Substitutions in an antibody Fv modelled against a phosphopantetheine-binding protein

The target is a phosphopantetheine-binding protein from Comamonadaceae: MPSTTFQTIARIAEEEHRCDPALLKPEVPLADLGLDSLALMEFIFSVEDALKLRLPEERLDPREAGITLGDLCAAIDAHMAQQQGAGTASATPAHA

The starting Fv is: VH: QVQLVQSGAEVKKPGSSVKVSCKASGYTYGLNVIHWVRQAPGQGLEWMGIIDIKEGTTYYNQRFKGRVTITADESTSTAYMELSSLRSEDTAVYYCARLVYDYGTPAYWGQGTLVTVSS VL: DIVMTQTPLSLSVTPGQPASISCRSSQSLLYISGTNRLHWYLQKPGQSPQLLIYKASNRASGVPDRFSGSGSGTDFTLKISRVEAEDVGVYYCMQSEQYPYTFGQGTKLEIK

Predicted complex (target, then binder):
Amino acid sequence: MPSTTFQTIARIAEEEHRCDPALLKPEVPLADLGLDSLALMEFIFSVEDALKLRLPEERLDPREAGITLGDLCAAIDAHMAQQQGAGTASATPAHA
Amino acid sequence: QVQLVQSGAEVKKPGSSVKVSCKASGYTYGLNVIHWVRQAPGQGLEWMGIIDIKEGTTYYNQRFKGRVTITADESTSTAYMELSSLRSEDTAVYYCARLVYDYGTPAYWGQGTLVTVSS
Amino acid sequence: DIVMTQTPLSLSVTPGQPASISCRSSQSLLYISGTNRLHWYLQKPGQSPQLLIYKASNRASGVPDRFSGSGSGTDFTLKISRVEAEDVGVYYCMQSEQYPYTFGQGTKLEIK
């Protein structure tokens, strides 16, 4: 049975971004979902909003070739585990 | 601090084209996404389009279809907006604005470029 | 296109008094994942727009806590609890739910 995180990712991909349900498997690259780079950005925003978190872009660049749905799910799960265990506020200063 | 510096004001004749540049300085990680917004004198804000500087993906406000071309040069972190077939109604201040990922909306704005179209 | 309607279009406020600006959208801005894709900007005289509130109720960095946003779906409100002289300018709501992104007409706030 897929994880709760993966089920959320898959639902958003299918319902809000019209991805083919047959492609919603952990091994499928994000690049193969049929989303251009702006649509992929909006997809990631929707996932983050639904899970009430903000992934640092350094942990996962969704445009990088070979990144799969499973990789996205794992990055989210690791981030959630780190926040629950650490409780730190992460603010990165803007560069001037 | 992230800054967006736009090219200078221009005076153009009807029927010509204008190309406004918008250079981002300061490091920002992740998606480098630029919006273009214009404001006619005494009027409100009007969204023109969006570009992902790295991938070149664009979307346009359809009211400008065929007249607006948004491009980018990733190597210089510069976006460009070209508006063709200029009319007097295109007289406006043209802004570029950069998306802040955490906000999901533009938060860094250029200083604006006044384009005046007069016969 | 989603139409954004602001009321009032002009507001004159005594310093220290509250102000409230309404923004209505022609379609729900809520249907993506429980987040309202509605933002508030202030354009001070002679300046570029600046972000005040993102996603209906979150203050951008550096924005004073006298600014607050509320609402959901199609009805949104920006409140200023105590208006100060530096708050003068034109306030815009903007939706980022679907292309083309659209702004309200603006609300001009003046000090009387």

The site is largely helical, with target L38, M41 and F45 forming a hydrophobic strip among acidic residues such as D36, E42, E48 and D49. The heavy-chain loops cover this strip and reach target R54 and R63, while the light-chain loops meet target E16, E42 and D49. Numbering is sequential along each chain and follows no antibody scheme.

All structures and binding outcomes here are computed predictions, not measurements. Each candidate is made from the working design, the best variant so far, and is compared with it.

Candidate 1 changes heavy-chain D to E at position 102, in CDR-H3, and the modelled interaction stays about the same. The backbone hydrogen bond to target R54 gives way to a marginal contact, and light-chain S33 loses its backbone hydrogen bond to target E16. Neither bond appears decisive, and the working design keeps D.

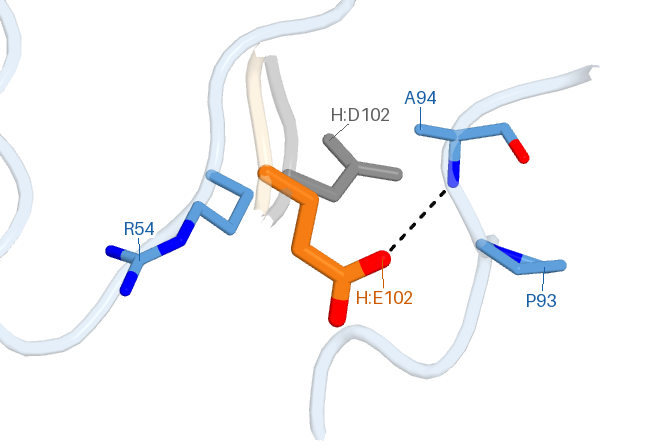
Heavy-chain D to E at position 102, with the old side chain gray, the new one orange, and target R54, P93 and A94 blue. Throughout, dashed lines are the polar contacts of just the one model drawn; the text follows the consensus of the predictions, so the two can differ.

Candidate 2 changes heavy-chain Y to R at position 101, also in CDR-H3, and the modelled interaction gets stronger. Both side chains lie against target F45 and E57, but R replaces a hydrogen bond to target E48 with a salt bridge. A long, positively charged side chain probably suits this meeting of hydrophobic and acidic surface. The substitution is carried forward.

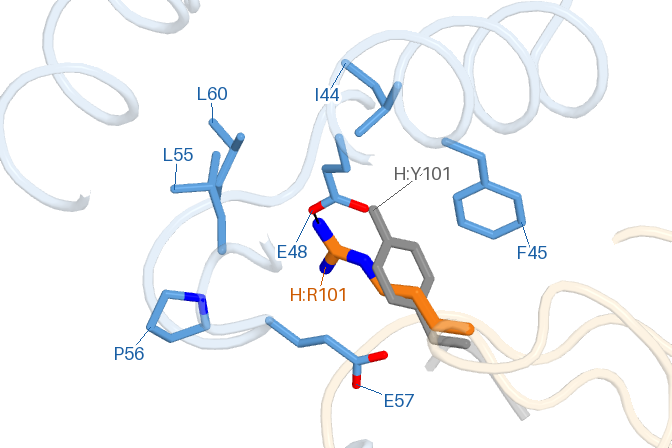
Heavy-chain Y to R at position 101, with target F45, E48 and E57.

With heavy-chain T to M at position 28, in CDR-H1, candidate 3 leaves the modelled interaction essentially unchanged. T rests against A96, the target's terminal residue, whereas M finds no lasting partner. That contact seems dispensable, and the substitution is not kept.

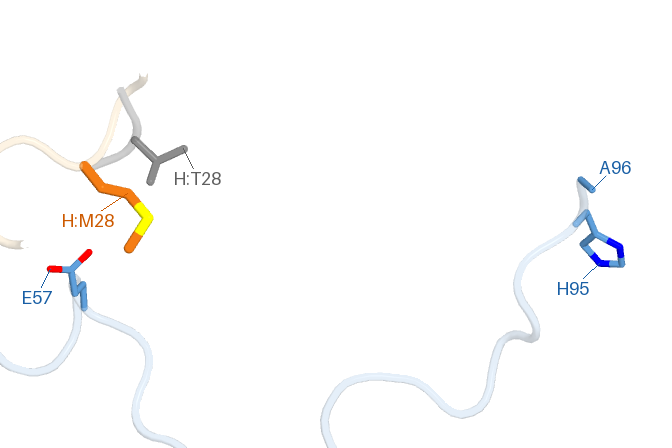
Heavy-chain T to M at position 28, with target E57, H95 and A96.

Candidate 4 combines heavy-chain I to L at position 50 with heavy-chain Y to H at position 108. The modelled interaction gets much weaker. Beforehand, I50 in CDR-H2 sits against target L38, and Y108 in CDR-H3 grazes target H95. The variant cannot be placed reliably on the target, so its contacts are unknown. Altered branching may spoil the fit against L38, but neither substitution is tested alone, and both are dropped.

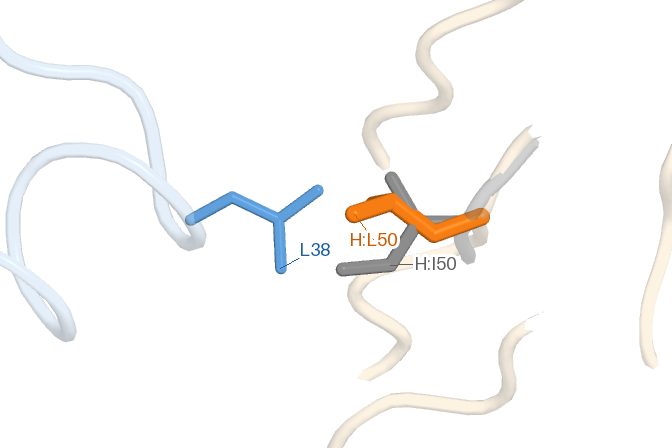
Heavy-chain I to L at position 50, overlaid on the earlier design's pose beside target L38.

In candidate 5, heavy-chain V to W at position 100 makes the modelled interaction much weaker. The V in CDR-H3 only brushes target A94 and A96, and the variant has no dependable binding arrangement. The large ring may disturb the loop that presents heavy-chain L99 and R101. V stays.

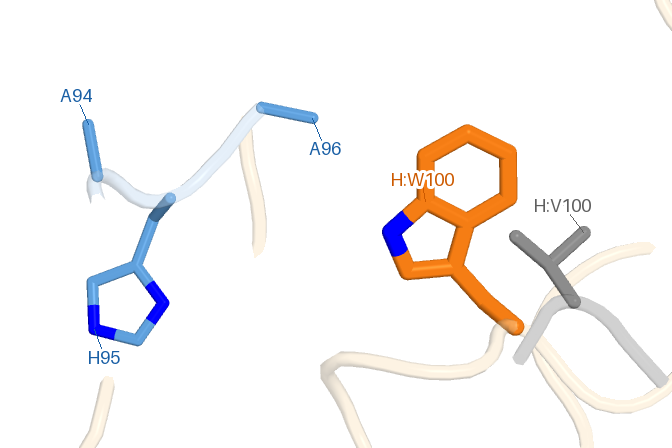
Heavy-chain V to W at position 100, with target A94, H95 and A96.

Candidate 6 pairs heavy-chain T to Y at position 28 with heavy-chain D to Y at position 102, giving a weaker modelled interaction. In the current working design, D102 forms a salt bridge with target R54, contacts target P93 and A94, and hydrogen-bonds to the A94 backbone. Its replacement keeps only packing against R54. Heavy-chain position 28 loses target A96 and heavy-chain Y29 loses target E57, although heavy-chain V33 gains target M41. The missing charge is a plausible but unisolated cause, and the pair is set aside.

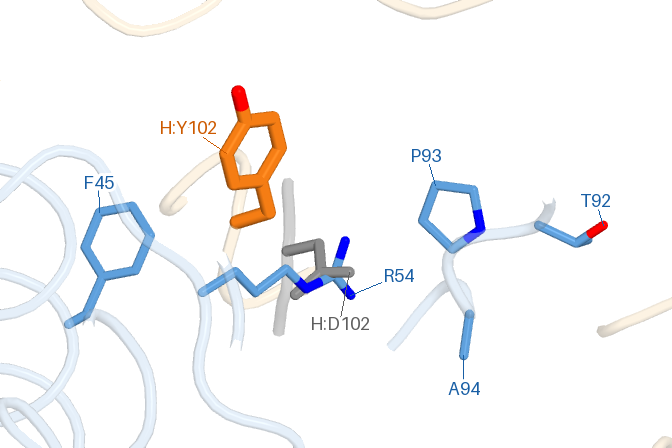
Heavy-chain D to Y at position 102, with target F45, R54, P93 and A94.

Candidate 7 changes light-chain Y to F at framework position 54 and light-chain K to E at position 55, in CDR-L2. The modelled interaction holds about level. F gives up a faint contact with target P93. The charge reversal trades a salt bridge with target D49 for one with target R54, leaving E close to the like-charged D49. Light-chain R37 now pairs with D49, while heavy-chain D102 stops packing against R54. These shifts may offset one another, and neither substitution is retained.

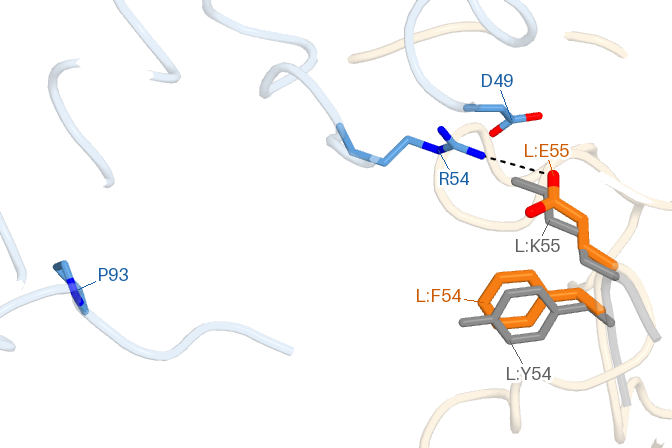
Light-chain Y to F at position 54 and K to E at position 55, with target D49, R54 and P93.

When candidate 8 changes heavy-chain R to M at position 101, the modelled interaction weakens. M still meets target F45 but loses the salt bridge to target E48 and the contact with E57. Heavy-chain L99 also loses its contact with F45. Together with candidate 2, this suggests that positive charge adds something that packing alone cannot supply. R remains.

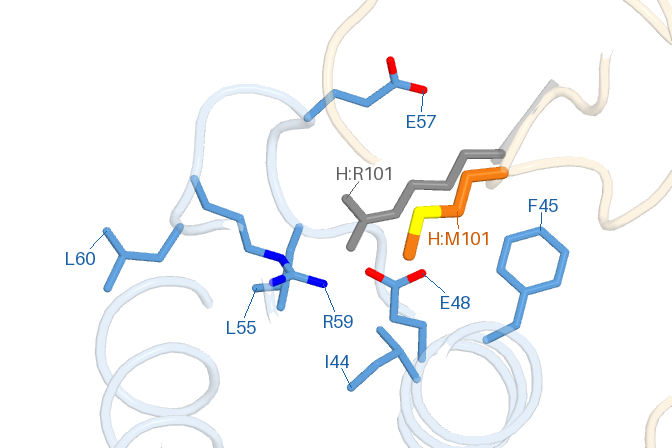
Heavy-chain R to M at position 101, with target F45, E48 and E57.

Candidate 9 carries heavy-chain K to E at position 54, in CDR-H2, and light-chain K to H at position 55. The modelled interaction becomes far weaker. The heavy-chain substitution removes glancing contacts with target D61 and R63. The light-chain H, probably mostly uncharged, only skims target D49 and R54 where K had a salt bridge to D49. Light-chain I32 also loses its backbone hydrogen bond to target E16. The effect cannot be assigned to either substitution, and both are discarded.

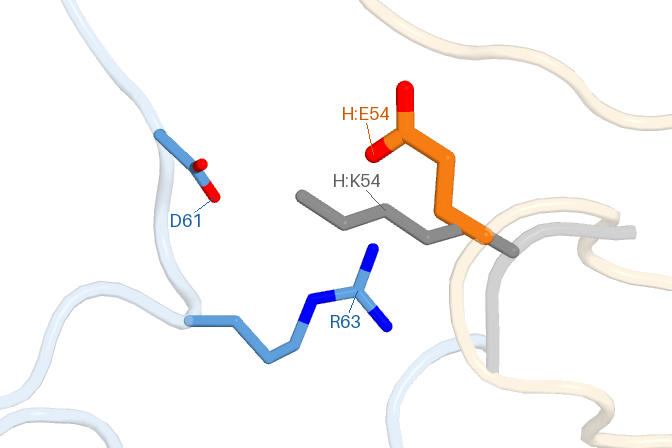
Heavy-chain K to E at position 54, with target D61 and R63.

Light-chain S to N at position 33, in CDR-L1, gives candidate 10 a weaker modelled interaction. N keeps the contact with target A50 and adds a hydrogen bond to the backbone of target S46, but heavy-chain Y29 and R101 both stop packing against target E57. The local gain may come at the expense of fit elsewhere, and S is kept.

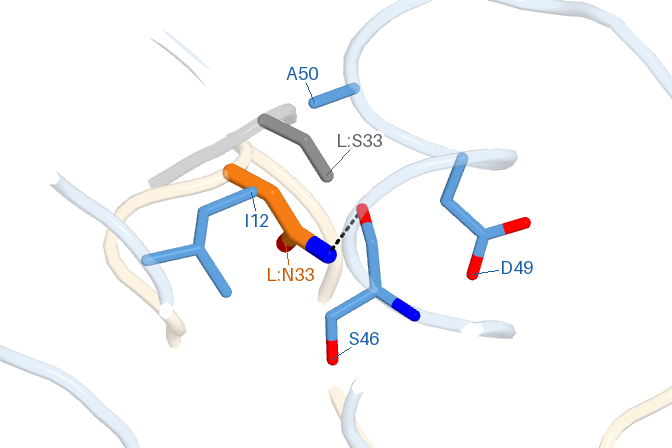
Light-chain S to N at position 33, with target S46, D49 and A50.

Candidate 11 changes light-chain T to V at position 35, in the same loop, with no appreciable change in the modelled interaction. These similarly shaped residues both rest against target D49, which suggests that the hydroxyl contributes little. The working design keeps T.

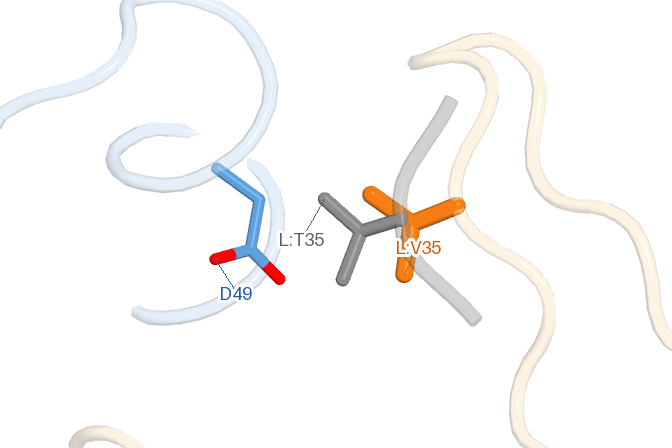
Light-chain T to V at position 35, with target D49.

Candidate 12 changes heavy-chain Y to L at position 108, and the modelled interaction strengthens. Y has only a slight contact with target H95, and L has no persistent target contact, so the contacts do not explain the gain. L enters the working design.

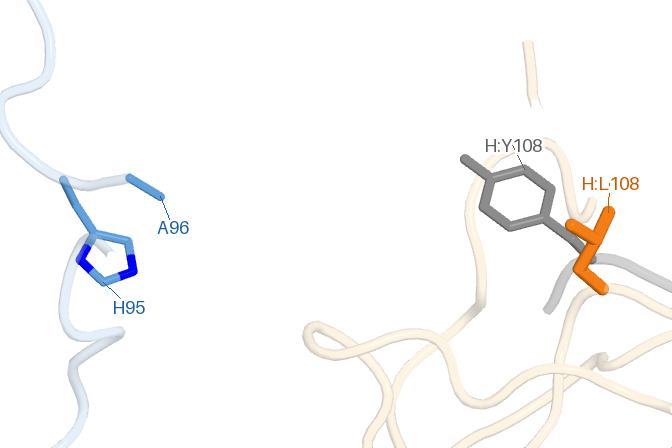
Heavy-chain Y to L at position 108, with target H95 and A96.

In candidate 13, heavy-chain L to W at position 31, in CDR-H1, makes the modelled interaction stronger. L already touches target M41, F45 and R63, and W keeps these while reaching target L40. The broad ring probably covers the hydrophobic strip more fully. Heavy-chain D102 loses its packing against target R54, but the substitution is carried forward.

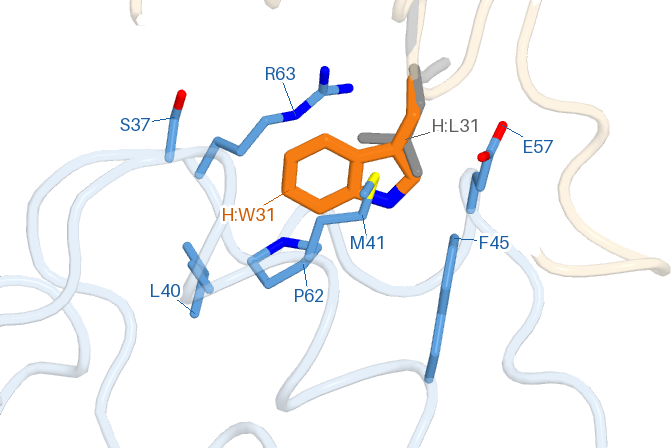
Heavy-chain L to W at position 31, with target L40, M41, F45 and R63.

Candidate 14 changes heavy-chain V to D at position 100, leaving the modelled interaction about where it was. Neither residue holds a contact with the target, though heavy-chain D102 regains its packing against target R54. Tolerance of D suggests that the earlier difficulty with W is one of bulk. V is retained.

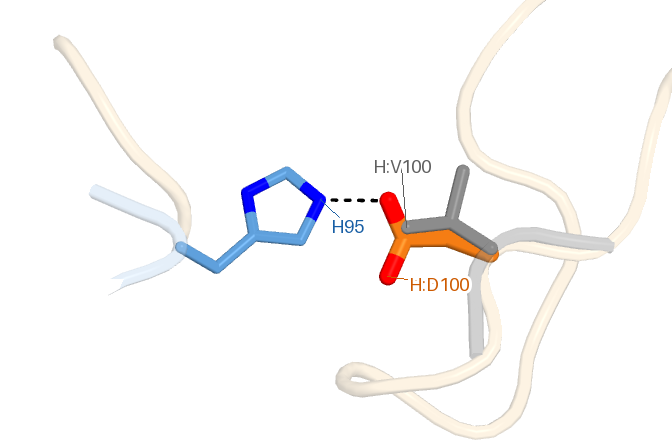
Heavy-chain V to D at position 100, with target H95.

With light-chain I to V at position 32, in CDR-L1, candidate 15 shows much the same modelled interaction. V preserves the packing against target E15 and E16 and the backbone hydrogen bond to E16, and adds both kinds of contact with target R11. The additions bring no evident benefit, and I stays.

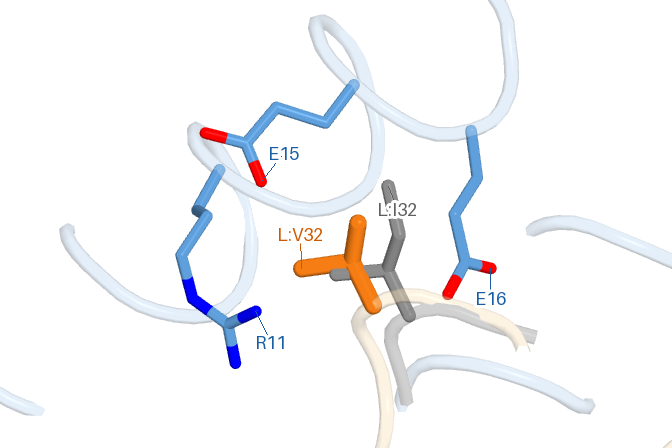
Light-chain I to V at position 32, with target R11, E15 and E16.

Candidate 16 changes heavy-chain L to M at position 99, in CDR-H3, and the modelled interaction is effectively unchanged. Both residues lie against target M41 and F45, and heavy-chain D102 again picks up target R54. A hydrophobic side chain of similar size appears to serve equally well, but M is not adopted.

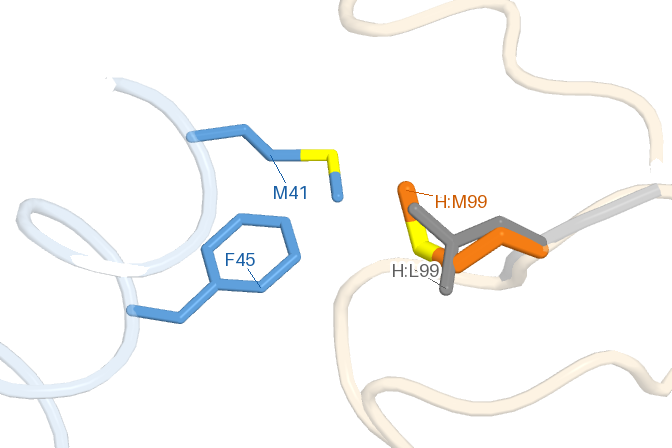
Heavy-chain L to M at position 99, with target M41 and F45.

Candidate 17 changes heavy-chain L to N at position 99, and the modelled interaction gets weaker. N loses target F45 and scarcely reaches target M41. Since L and M both fit here, the polar amide is probably a poor partner for this nonpolar surface. L remains.

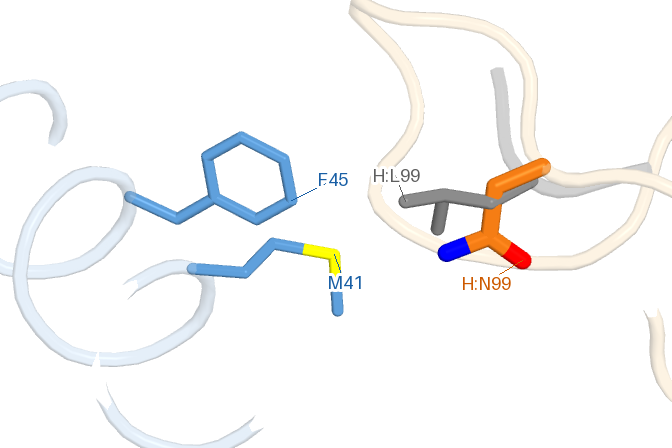
Heavy-chain L to N at position 99, with target M41 and F45.

Candidate 18 combines heavy-chain G to E at position 104, in CDR-H3, with light-chain Y to K at position 31, in CDR-L1. The modelled interaction gets stronger. Where G only grazes target F45, E lies against F45 and R54 and forms a salt bridge with R54, despite nearing the like-charged target E48 and D49. The light-chain K keeps Y's contact with target E16 and adds a salt bridge to it, while light-chain R37 loses a hydrogen bond to target S46. Either new charge pair may contribute, and both substitutions are kept.

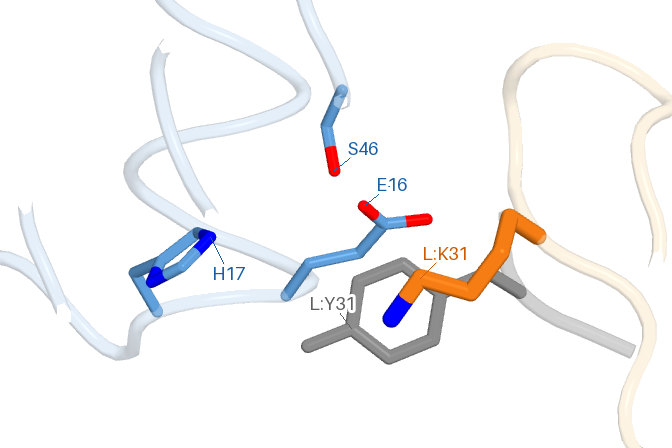
Light-chain Y to K at position 31, with target E16, H17 and S46.

Candidate 18 is the best design overall, with a confidently predicted interface and a modelled interaction far stronger than that of the starting Fv. It carries heavy-chain W31, R101, E104 and L108, together with light-chain K31.

Its sequence is: VH: QVQLVQSGAEVKKPGSSVKVSCKASGYTYGWNVIHWVRQAPGQGLEWMGIIDIKEGTTYYNQRFKGRVTITADESTSTAYMELSSLRSEDTAVYYCARLVRDYETPALWGQGTLVTVSS VL: DIVMTQTPLSLSVTPGQPASISCRSSQSLLKISGTNRLHWYLQKPGQSPQLLIYKASNRASGVPDRFSGSGSGTDFTLKISRVEAEDVGVYYCMQSEQYPYTFGQGTKLEIK

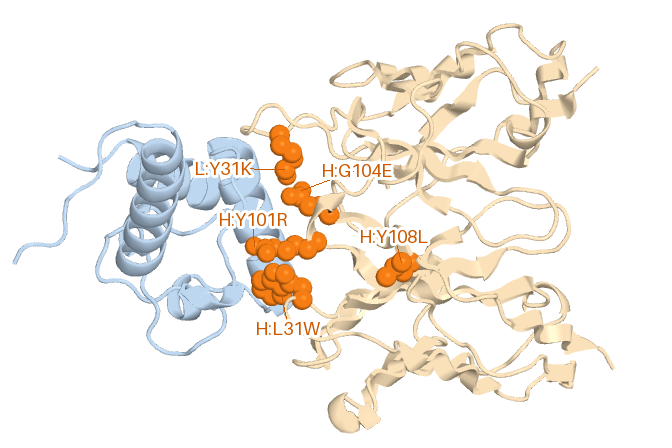
The final complex, with the target pale blue, the binder pale orange and side chains that differ from the start as orange spheres.

The predictions favor a binder that covers the target's hydrophobic strip with nonpolar side chains. A broad aromatic residue suits heavy-chain position 31, over target L40, M41 and F45, and L or M suits heavy-chain position 99. Heavy-chain V33 and I50 cover target L38, while heavy-chain D52, T57 and Y59 hydrogen-bond to target D36 or S37, although none of these is varied on its own.

Around the strip, the predictions favor complementary charge, most clearly R at heavy-chain position 101 beside target E48 and E57. Light-chain R37 and K55 pair with target E42 and D49. Light-chain K31 and heavy-chain E104, facing target E16 and R54, are supported only as a pair. L is also preferred to Y at heavy-chain position 108, for no reason visible in the contacts.

The predictions disfavor a polar amide at heavy-chain position 99, a bulky ring at 100, loss of the positive charge at 101, and N at light-chain position 33. They also disfavor the combinations of heavy-chain L50 with H108, heavy-chain Y28 with Y102, and heavy-chain E54 with light-chain H55. Extra contacts at the rim do not by themselves ensure a stronger modelled interaction.